# Design review: a nanobody against a DUF4279 domain-containing protein

The nanobody covered a patch of β-strands and neighbouring loops on a DUF4279 domain-containing protein from Actinokineospora alba. The strands presented tyrosines and valines among charged side chains, and the main loop carried arginines followed by prolines and other hydrophobic residues. All structures and binding effects described here came from computation, not experiment.

Target sequence: MPTVRIRQYVYLGLVSRQVSAAEVTARLGVEPDRVRVRGARSTRPPIPVFHAWEVVCDEPRLRVDEQLARVVHRLTPHHAEIVALARELRSADPQHGGAVMRVVRYLAAEDGAEEELSSPDARLQKLPGQHHLLSWTVDREVLEFLSAVEATLDVDEYG

Starting nanobody: QVQLVETGGGLVQPGGSLRLSCAASGFNIGKHIVGWARQVPGKGLEWVSYIHPGGDKYYQDSVKGRFTISRDNAKSTVYLQMNSLKPEDTAVYYCATYNEFLFPPDGKISWGQGTQVTVSS

Co-folded model of the target and the binder:
């Protein structure tokens, strides 16, 4: 029977070809967990293509919806500033700039969380392939935040 | 797992054309930078062309106007149409992919095995 081992994380990114992550930090007063620098791997062509300022939740054993809630909760005190900046970044680069919420999942990671299949109550056994981290939702609060910042929700899953 | 398999290389005369294909599996090619790099004998790798997830394309100056990159998401395949080939285009051509939106170490460039293109009389 295959064992599902899940590693996953989510982040809210503010993305621009022009505005650096350091400038975003200065405008928001919020330190990011991760940044990407346009051209850091290659300058001709620039790779990465974008600067990015990112706030991350990668807490192990949390469902995606719990991780999303953590990111949104961390950003809520700065809601107005993030909305204004995200819209500014999109206006400057309508095709590529602005806010994105990303979900990344590895369903067969060596360091992923395993699921306990047995139960002290024999009537409540889990089936092979069940895993409490497999299902997730996008709650209303998260949907409202994403709408306000005009973010795409982008999901990458790897087997 | 990410896999990239190149085909379409070969021997061609100067001025000729070749079309390279890169069959991709294990990822969504629409979400990655996917493209072509080449290794000219005695030189390092250089990017030739790529397609960004948003659809933007890059071409090295020496191939602009002669090479055209395209992708077919339904077939999970990226193509490089090479026209007006010159002896200096002789190289091993590698398909490569990079998802800049993943955290290191997962955000590494993945390479195919390469296909030889030889432009000679």
């Amino acid at each position: 029977m295959p064992t599902v081992r899940i590693r996953q994380y989510v982040y809210l990114g503010l993305v621009s070809r022009q505005v650096s992550a350091a400038e975003v930090t200065a405008r928001l007063g919020v330190e990011p967990d991760r940044v990407r620098v346009r051209g850091a791997r290659s300058t001709r062509p620039p790779i990465p293509v974008f600067h990015a300022w990112e706030v991350v939740c990668d807490e192990p054993r949390l469902r995606v919806d719990e991780q999303l809630a953590r990111v949104v909760h961390r950003l809520t005190p700065h809601h107005a500033e993030i909305v204004a900046l995200a819209r500014e970044l999109r206006s400057a680069d309508p095709q590529h700039g602005g806010a994105v919420m990303r979900v990344v999942r590895y369903l067969a990671a060596e360091d992923g969380a395993e699921e306990e299949l047995s139960s002290p109550d024999a009537r409540l056994q889990k089936l092979p392939g069940q895993h409490h981290l497999l299902s997730w939702t996008v709650d209303r609060e998260v949907l409202e935040f994403l709408s306000a910042v005009e973010a795409t929700l982008d999901v990458d899953e790897y087997g | 797992q990410v896999q990239l398999v190149e085909t379409g290389g070969g021997l061609v005369q100067p001025g000729g054309s070749l079309r390279l294909s890169c069959a991709a599996s294990g990822f969504n090619i629409g979400k990655h930078i996917v493209g072509w790099a080449r290794q000219v004998p005695g030189k390092g790798l250089e990017w030739v062309s790529y397609i960004h997830p948003g659809g933007d394309k890059y071409y090295q100056d020496s191939v602009k106007g002669r090479f055209t990159i395209s992708r077919d998401n339904a077939k999970s395949t990226v193509y490089l149409q090479m026209n007006s080939l010159k002896p200096e285009d002789t190289a091993v051509y590698y398909c490569a992919t990079y998802n800049e939106f993943l955290f290191p170490p997962d955000g590494k460039i993945s390479w195919g095995q390469g296909t030889q293109v030889t432009v000679s009389s």

Numbering is sequential along each chain and follows no antibody scheme. All mutations were in the binder.

## P53I/F103L

Pro53 in CDR2 had no stable contact. Phe103 in CDR3 lay against target Tyr9, Tyr11, Arg34 and Val56. Predicted affinity rose over the starting design, and both mutations were kept. Leu103 held the same partners and the backbone hydrogen bond to target Tyr9, suggesting that the site needed no aromatic ring. Ile53 found no steady partner, and the contacts did not clearly explain the gain.

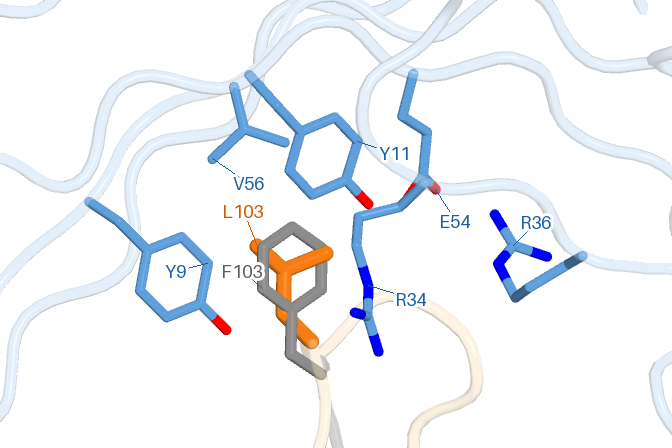
F103L beside target Tyr9, Tyr11, Arg34 and Val56, with the old side chain gray, the new one orange and target residues blue. The close-ups each come from a single predicted structure, whose polar contacts are dashed; the text counts only contacts that most of the models share.

## N28S/G54V/D56E/G107N

Asn28 and Gly107 lacked steady contacts, while in CDR2 Gly54 grazed target His96 and Asp56 hardly reached target Arg17. Predicted binding improved, making this the best design so far. Val54 packed against target His96, Glu56 formed a salt bridge with target Arg17, and the Asn107 backbone bonded to target Arg41. Ser28 stayed free. Longer CDR2 side chains may have closed gaps, though no mutation was tested alone.

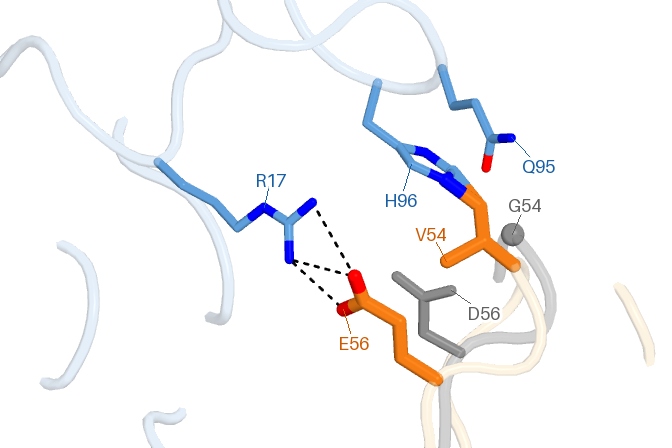
G54V and D56E with target Arg17, Gln95 and His96.

## E100T/F101R

In CDR3, Glu100 formed a salt bridge with target Arg36 and hydrogen bonds to the backbone of target Val49 and Phe50. Phe101 sat among target Arg36, Phe50 and Arg102. Predicted affinity fell sharply, and the candidate was dropped. No reliable binding pose emerged. Removing an acid and adding a positive charge between target arginines was probably unfavorable.

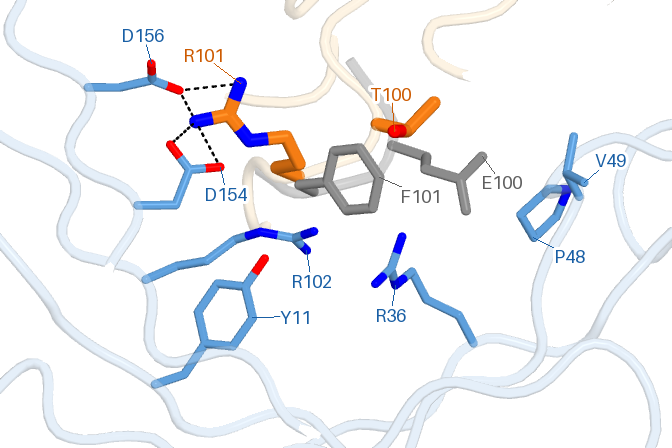
E100T and F101R near target Arg36, Val49 and Arg102.

## F27D/H32Y

Neither Phe27 nor His32, both in CDR1, touched the target consistently. Predicted binding was essentially unchanged, and the pair was not adopted. Asp27 hydrogen-bonded to target Tyr158 but approached the like charge of target Asp156, effects that may have cancelled. Tyr32 made no lasting contact.

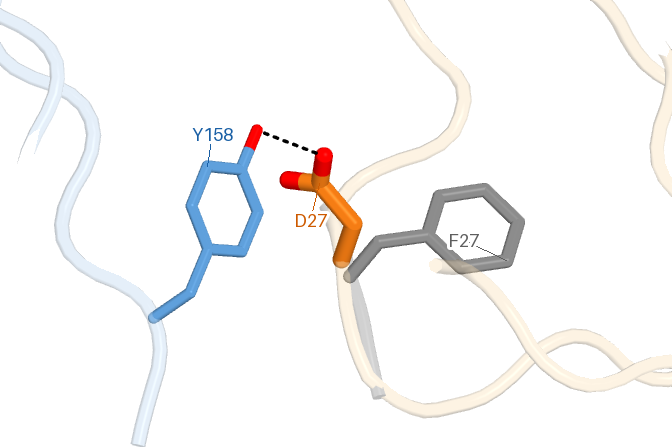
F27D beside target Tyr158.

## I53F/Y98G/N99V/D106E

Ile53 brushed target His96, and Asn99 brushed target Asp156 and Tyr158. Tyr98 rested on target Ile47, while Asp106 paired with target Arg7 and hydrogen-bonded to target Tyr106. Predicted affinity was far lower, and the mutations were discarded. The binder could not be placed with confidence. Losing the Tyr98 ring may have loosened CDR3, but the other changes could also have contributed.

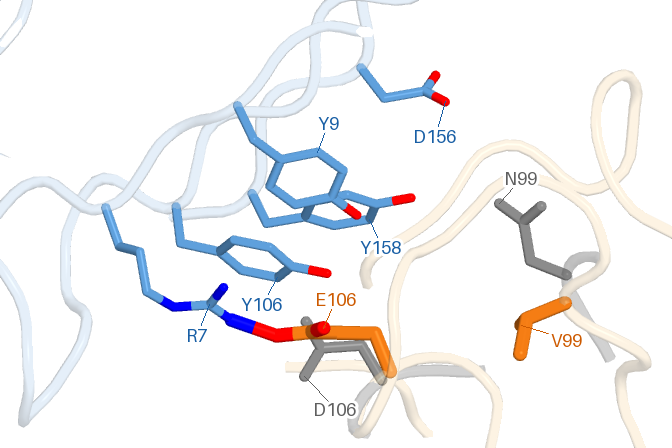
D106E and N99V with target Arg7, Tyr106, Asp156 and Tyr158.

## F27D/H52N

Phe27 had no regular partner, and His52 in CDR2 lay on target Val49. This pair was expected to enhance affinity and was carried forward. Asn52 kept the contact with target Val49, while Asp27 bonded to and packed against target Tyr158, still near target Asp156. Since F27D had brought no gain alongside H32Y, the smaller residue at 52 was a plausible contributor, although it was never isolated.

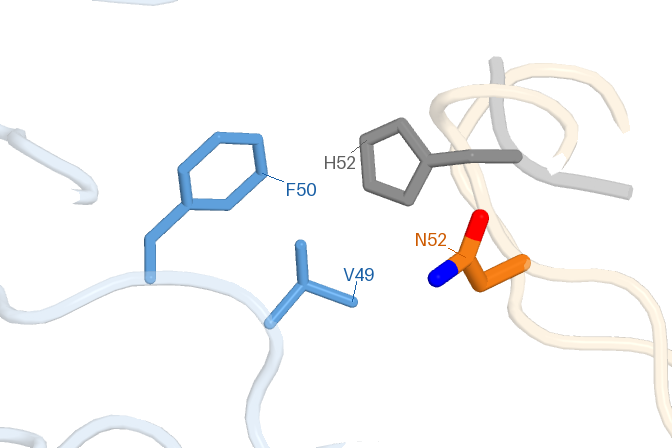
H52N beside target Val49 and Phe50.

## G30R/K57T/F101W/K108F

Gly30, Lys57 and Lys108 made no steady contacts. Phe101 packed among target Arg36, Phe50 and Arg102, its backbone bonded to target Tyr11. Predicted affinity was higher, and the candidate became the best design so far. Trp101 preserved those contacts and also reached target Val15, so its larger ring may have filled the site better. Phe108 only skimmed target Arg41, and Arg30 and Thr57 remained free. Elsewhere, binder Trp47 settled onto target Pro45 and Ile47, and binder Tyr50 bonded to the backbone of target Pro46.

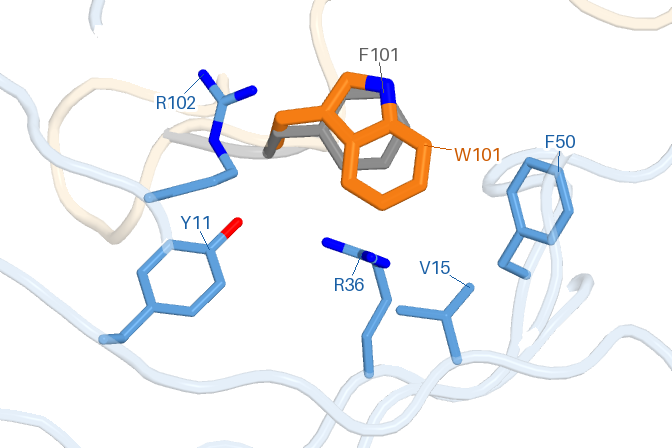
F101W among target Tyr11, Val15, Arg36, Phe50 and Arg102.

## D27F/Y98D/L102F/F108W

Asp27 touched target Tyr158, Tyr98 lay across target Arg41, Ile47 and Pro48, Leu102 met target Val104, and Phe108 grazed target Arg41. Predicted binding was greatly reduced, so nothing was retained. The binder shifted. Phe27 still touched target Tyr158 and Asp98 paired with target Arg41, but Phe102 and Trp108 had no stable partners. The new salt bridge apparently could not offset the lost hydrophobic packing.

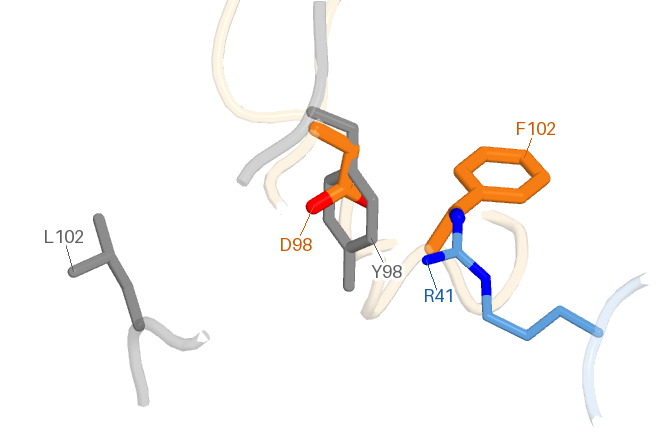
L102F and Y98D with target Arg41, the old binder superposed on the new pose.

## N52M/E100R

Asn52 rested on target Val49, and Glu100 linked target Arg36 to the backbone of target Val49 and Phe50. Predicted affinity fell steeply, leaving the best design so far in place. There was no trustworthy pose to inspect. Charge reversal beside target Arg36 was a likely cause, though Met52 may have added to it.

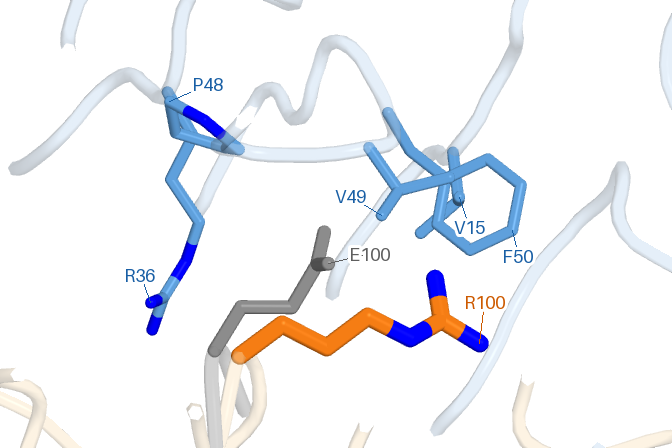
E100R near target Arg36, Pro48, Val49 and Phe50.

## E100D/L103Y

This candidate shortened Glu100, the partner of target Arg36, and enlarged Leu103, which sat against target Tyr9, Tyr11, Arg34 and Val56. It was expected to reduce affinity and was set aside. Asp100 lost the salt bridge and the bond to target Phe50, suggesting that reach mattered as well as charge. Tyr103 left the target tyrosines for target Arg34, Arg36 and Glu54, perhaps because it was too large for the original site.

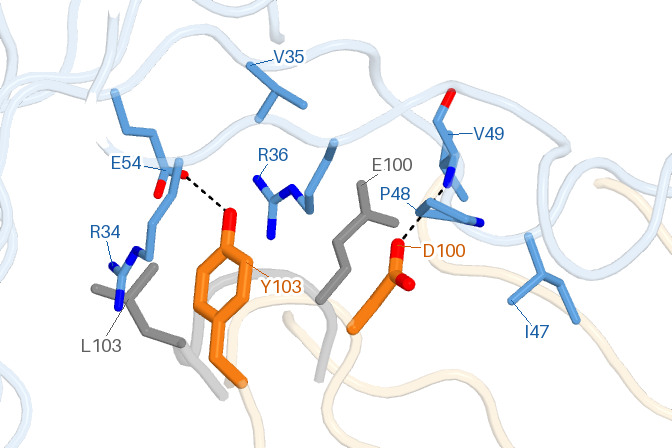
L103Y and E100D with target Arg34, Arg36, Val49 and Glu54.

## Y58F/L102V/L103P/D106L

Tyr58 in CDR2 lay on target Arg44 and Pro45. Leu102 touched target Val104, Leu103 bonded through its backbone to target Tyr9, and Asp106 paired with target Arg7. Predicted affinity was much lower, and the set was rejected. No dependable pose was found. Proline lacks a backbone NH and leucine cannot form a salt bridge, so the changes at 103 and 106 were plausible causes.

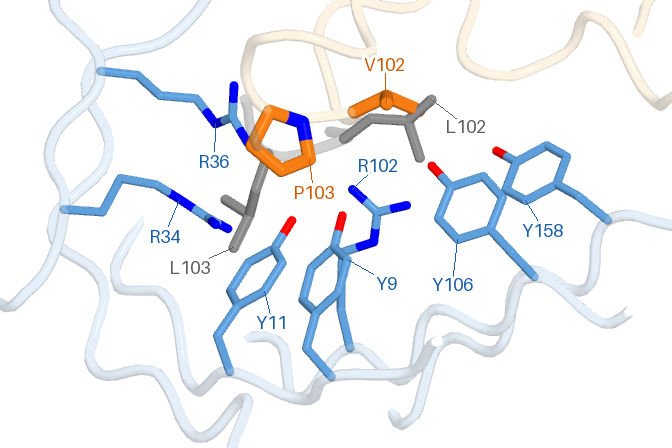
L103P and L102V near target Tyr9, Tyr11, Arg34 and Tyr158.

## Y50F/L102M

Tyr50 in CDR2 covered target Pro45, Pro46 and Ile47 and hydrogen-bonded to the Pro46 backbone. Leu102 contacted target Val104. Predicted binding was reduced, and neither mutation was kept. Met102 added a contact with target Tyr158, but Phe50 retained only target Pro45, and binder Trp47 lost its hold on that loop. The tyrosine hydroxyl may have helped seat the loop.

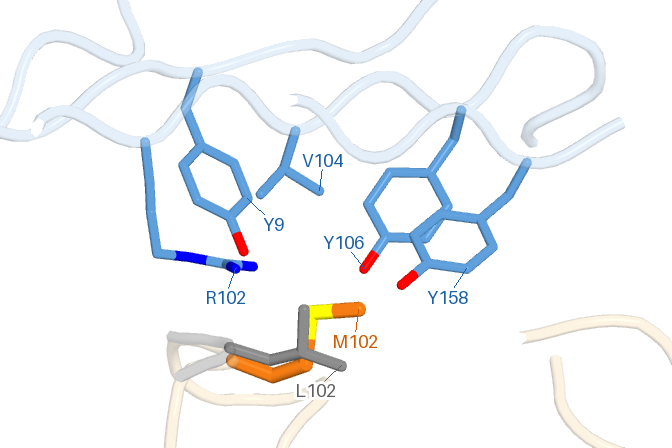
L102M beside target Val104, Tyr106 and Tyr158.

## D27H/Y98K/L102Y/F108L

Asp27 and Leu102 met target Tyr158 and Val104, respectively. Tyr98 covered target Arg41, Ile47 and Pro48, with Phe108 just reaching that arginine. Predicted affinity fell markedly, and the candidate went no further. His27 kept its partner, Leu108 had none, and Tyr102 gained hydrogen bonds to target Asp156 and Tyr158. Lys98, however, put a positive charge beside target Arg41. Repulsion and lost loop packing probably outweighed the new bonds.

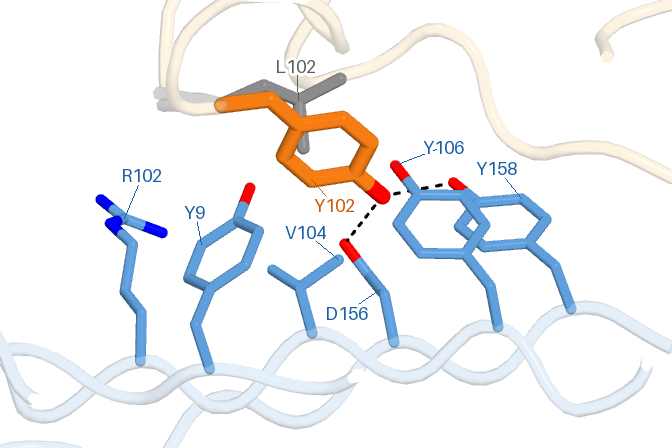
L102Y with target Val104, Asp156 and Tyr158.

## I33L/Y58I/L102I/L103Q

Ile33 in CDR1 touched target Ile47 and Val49, and Tyr58 touched target Arg44 and Pro45. On the strands, Leu102 met target Val104, and Leu103 met target Tyr9, Tyr11, Arg34 and Val56. Predicted affinity was lower than for the best design so far, which stood. Ile102 added target Tyr158, and Gln103 traded target Val56 for hydrogen bonds to target Arg34 and Glu54. Leu33 lost target Val49, and Ile58 scarcely reached target Arg44. Thinner coverage of the loop may explain the decline.

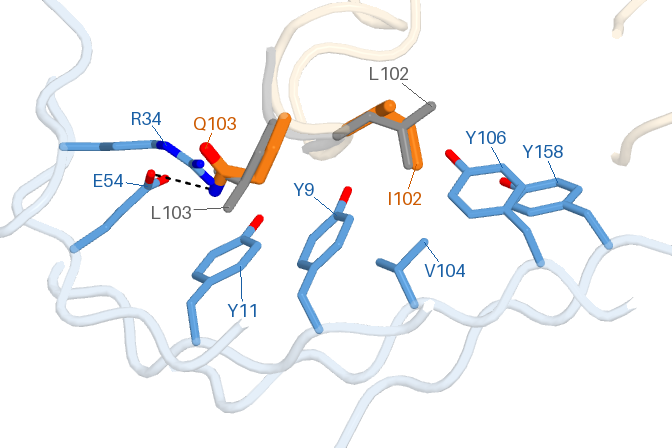
L103Q and L102I among target Tyr9, Arg34, Glu54 and Val104.

## Y50F/Y98E

Both tyrosines faced the target loop, Tyr50 at target Pro45 through Ile47 and Tyr98 at target Arg41, Ile47 and Pro48. The pair was expected to reduce affinity substantially and was dropped. Phe50 lost the bond to target Pro46, and Glu98 exchanged its packing for a salt bridge with target Arg41. Y50F had cost less when paired with L102M, which suggested that losing the ring at 98 added to the damage.

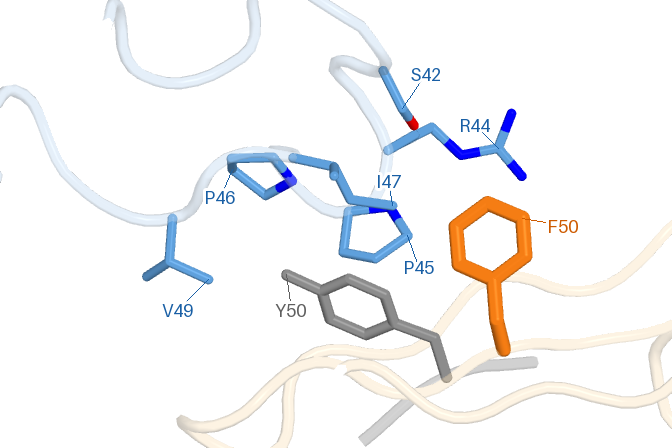
Y50F beside target Pro45, Pro46 and Ile47.

## E56D/W101F/L103F/N107Y

Glu56 paired with target Arg17, Trp101 and Leu103 occupied their sites on the strands, and the Asn107 backbone bonded to target Arg41. Predicted binding was severely reduced, and none was adopted. Asp56 hardly reached target Arg17, Phe101 lost target Val15 and Arg36, and Phe103 lost target Tyr11 and Val56. Tyr107 leaned on target Arg41 without the hydrogen bond. Three mutations restored starting residues, so the set probably undid earlier gains.

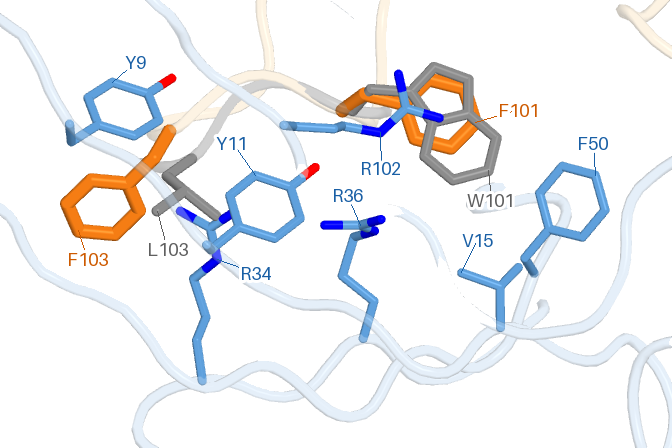
L103F and W101F with target Tyr9, Tyr11, Val15 and Phe50.

## Y98F/E100R/L103T/F108Q

Tyr98 packed against the target loop, Glu100 paired with target Arg36, Leu103 lay by target Tyr9 and Tyr11, and Phe108 brushed target Arg41. Predicted affinity fell far below that of the best design so far, which was retained. In a shifted pose, Arg100 paired with target Asp154 and Thr103 moved to target Arg41 and Pro48. Phe98 kept only target Ile47, and Gln108 grazed target Tyr106. The charge reversal may have helped displace CDR3.

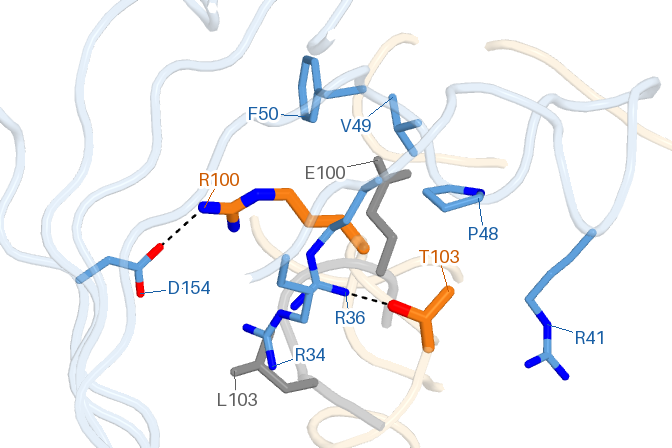
E100R and L103T near target Arg36, Arg41, Pro48 and Asp154.

## Y98S/E100Q/D106Y/I109S

Tyr98 covered target Arg41, Ile47 and Pro48, and Ile109 lightly touched that arginine. Glu100 and Asp106 paired with target Arg36 and Arg7, respectively. Predicted affinity was far lower, and the candidate was discarded. Neither serine held a contact, Gln100 lost its salt bridge, and the new binder Tyr106 only skimmed target Arg41. Removing both acids and the ring at 98 probably left CDR3 poorly anchored.

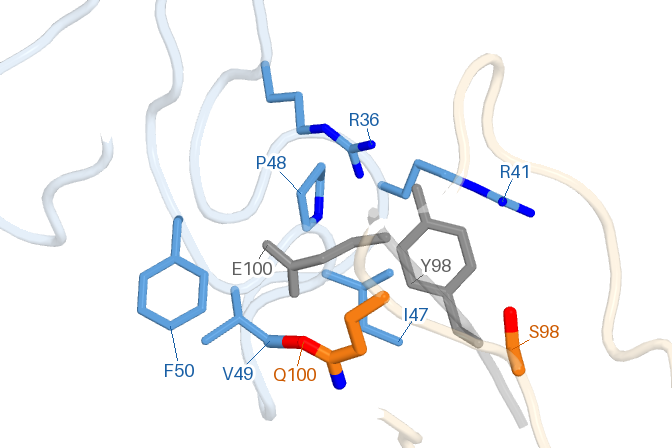
E100Q and Y98S with target Arg36, Arg41, Ile47 and Val49.

## The resulting design

The best design overall came from the G30R/K57T/F101W/K108F candidate, which also carried P53I/F103L, N28S/G54V/D56E/G107N and F27D/H52N. Its predicted affinity was far higher than the starting nanobody's, and its interface was modelled with confidence.

Final nanobody: QVQLVETGGGLVQPGGSLRLSCAASGDSIRKHIVGWARQVPGKGLEWVSYINIVGETYYQDSVKGRFTISRDNAKSTVYLQMNSLKPEDTAVYYCATYNEWLLPPDNFISWGQGTQVTVSS

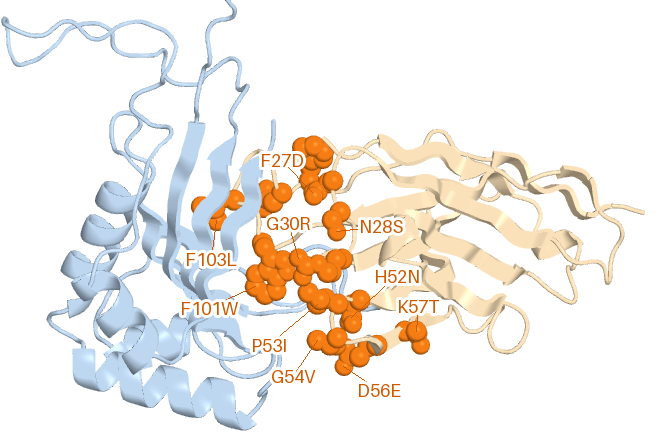
The final complex, with the target pale blue, the binder pale orange and side chains that differ from the start as orange spheres.

## What this target wants from a binder

The predictions favored a CDR3 combining acids with hydrophobic packing. Glutamate at 100 reached both target Arg36 and the loop backbone, and aspartate at 106 met target Arg7. Tyrosine at 98 covered the loop, tryptophan at 101 extended to target Val15, and leucines at 102 and 103 fitted the strands.

Outside CDR3, the predictions favored keeping binder Ile33, Trp47, Tyr50 and Tyr58 against the target's proline-rich loop, with valine at 54 near target His96. Salt bridges joined binder Glu56 to target Arg17, binder Asp61 to target Arg44, and binder Lys31 to target Asp154 and Asp156.

The predictions disfavored candidates with a small or charged residue at 98, arginine at 100 or 101, no hydroxyl at 50, or any tested replacement of binder Glu100 or Asp106. New polar contacts repeatedly failed to make up for lost packing. Because the mutations came in groups, these preferences for individual positions remain inferences.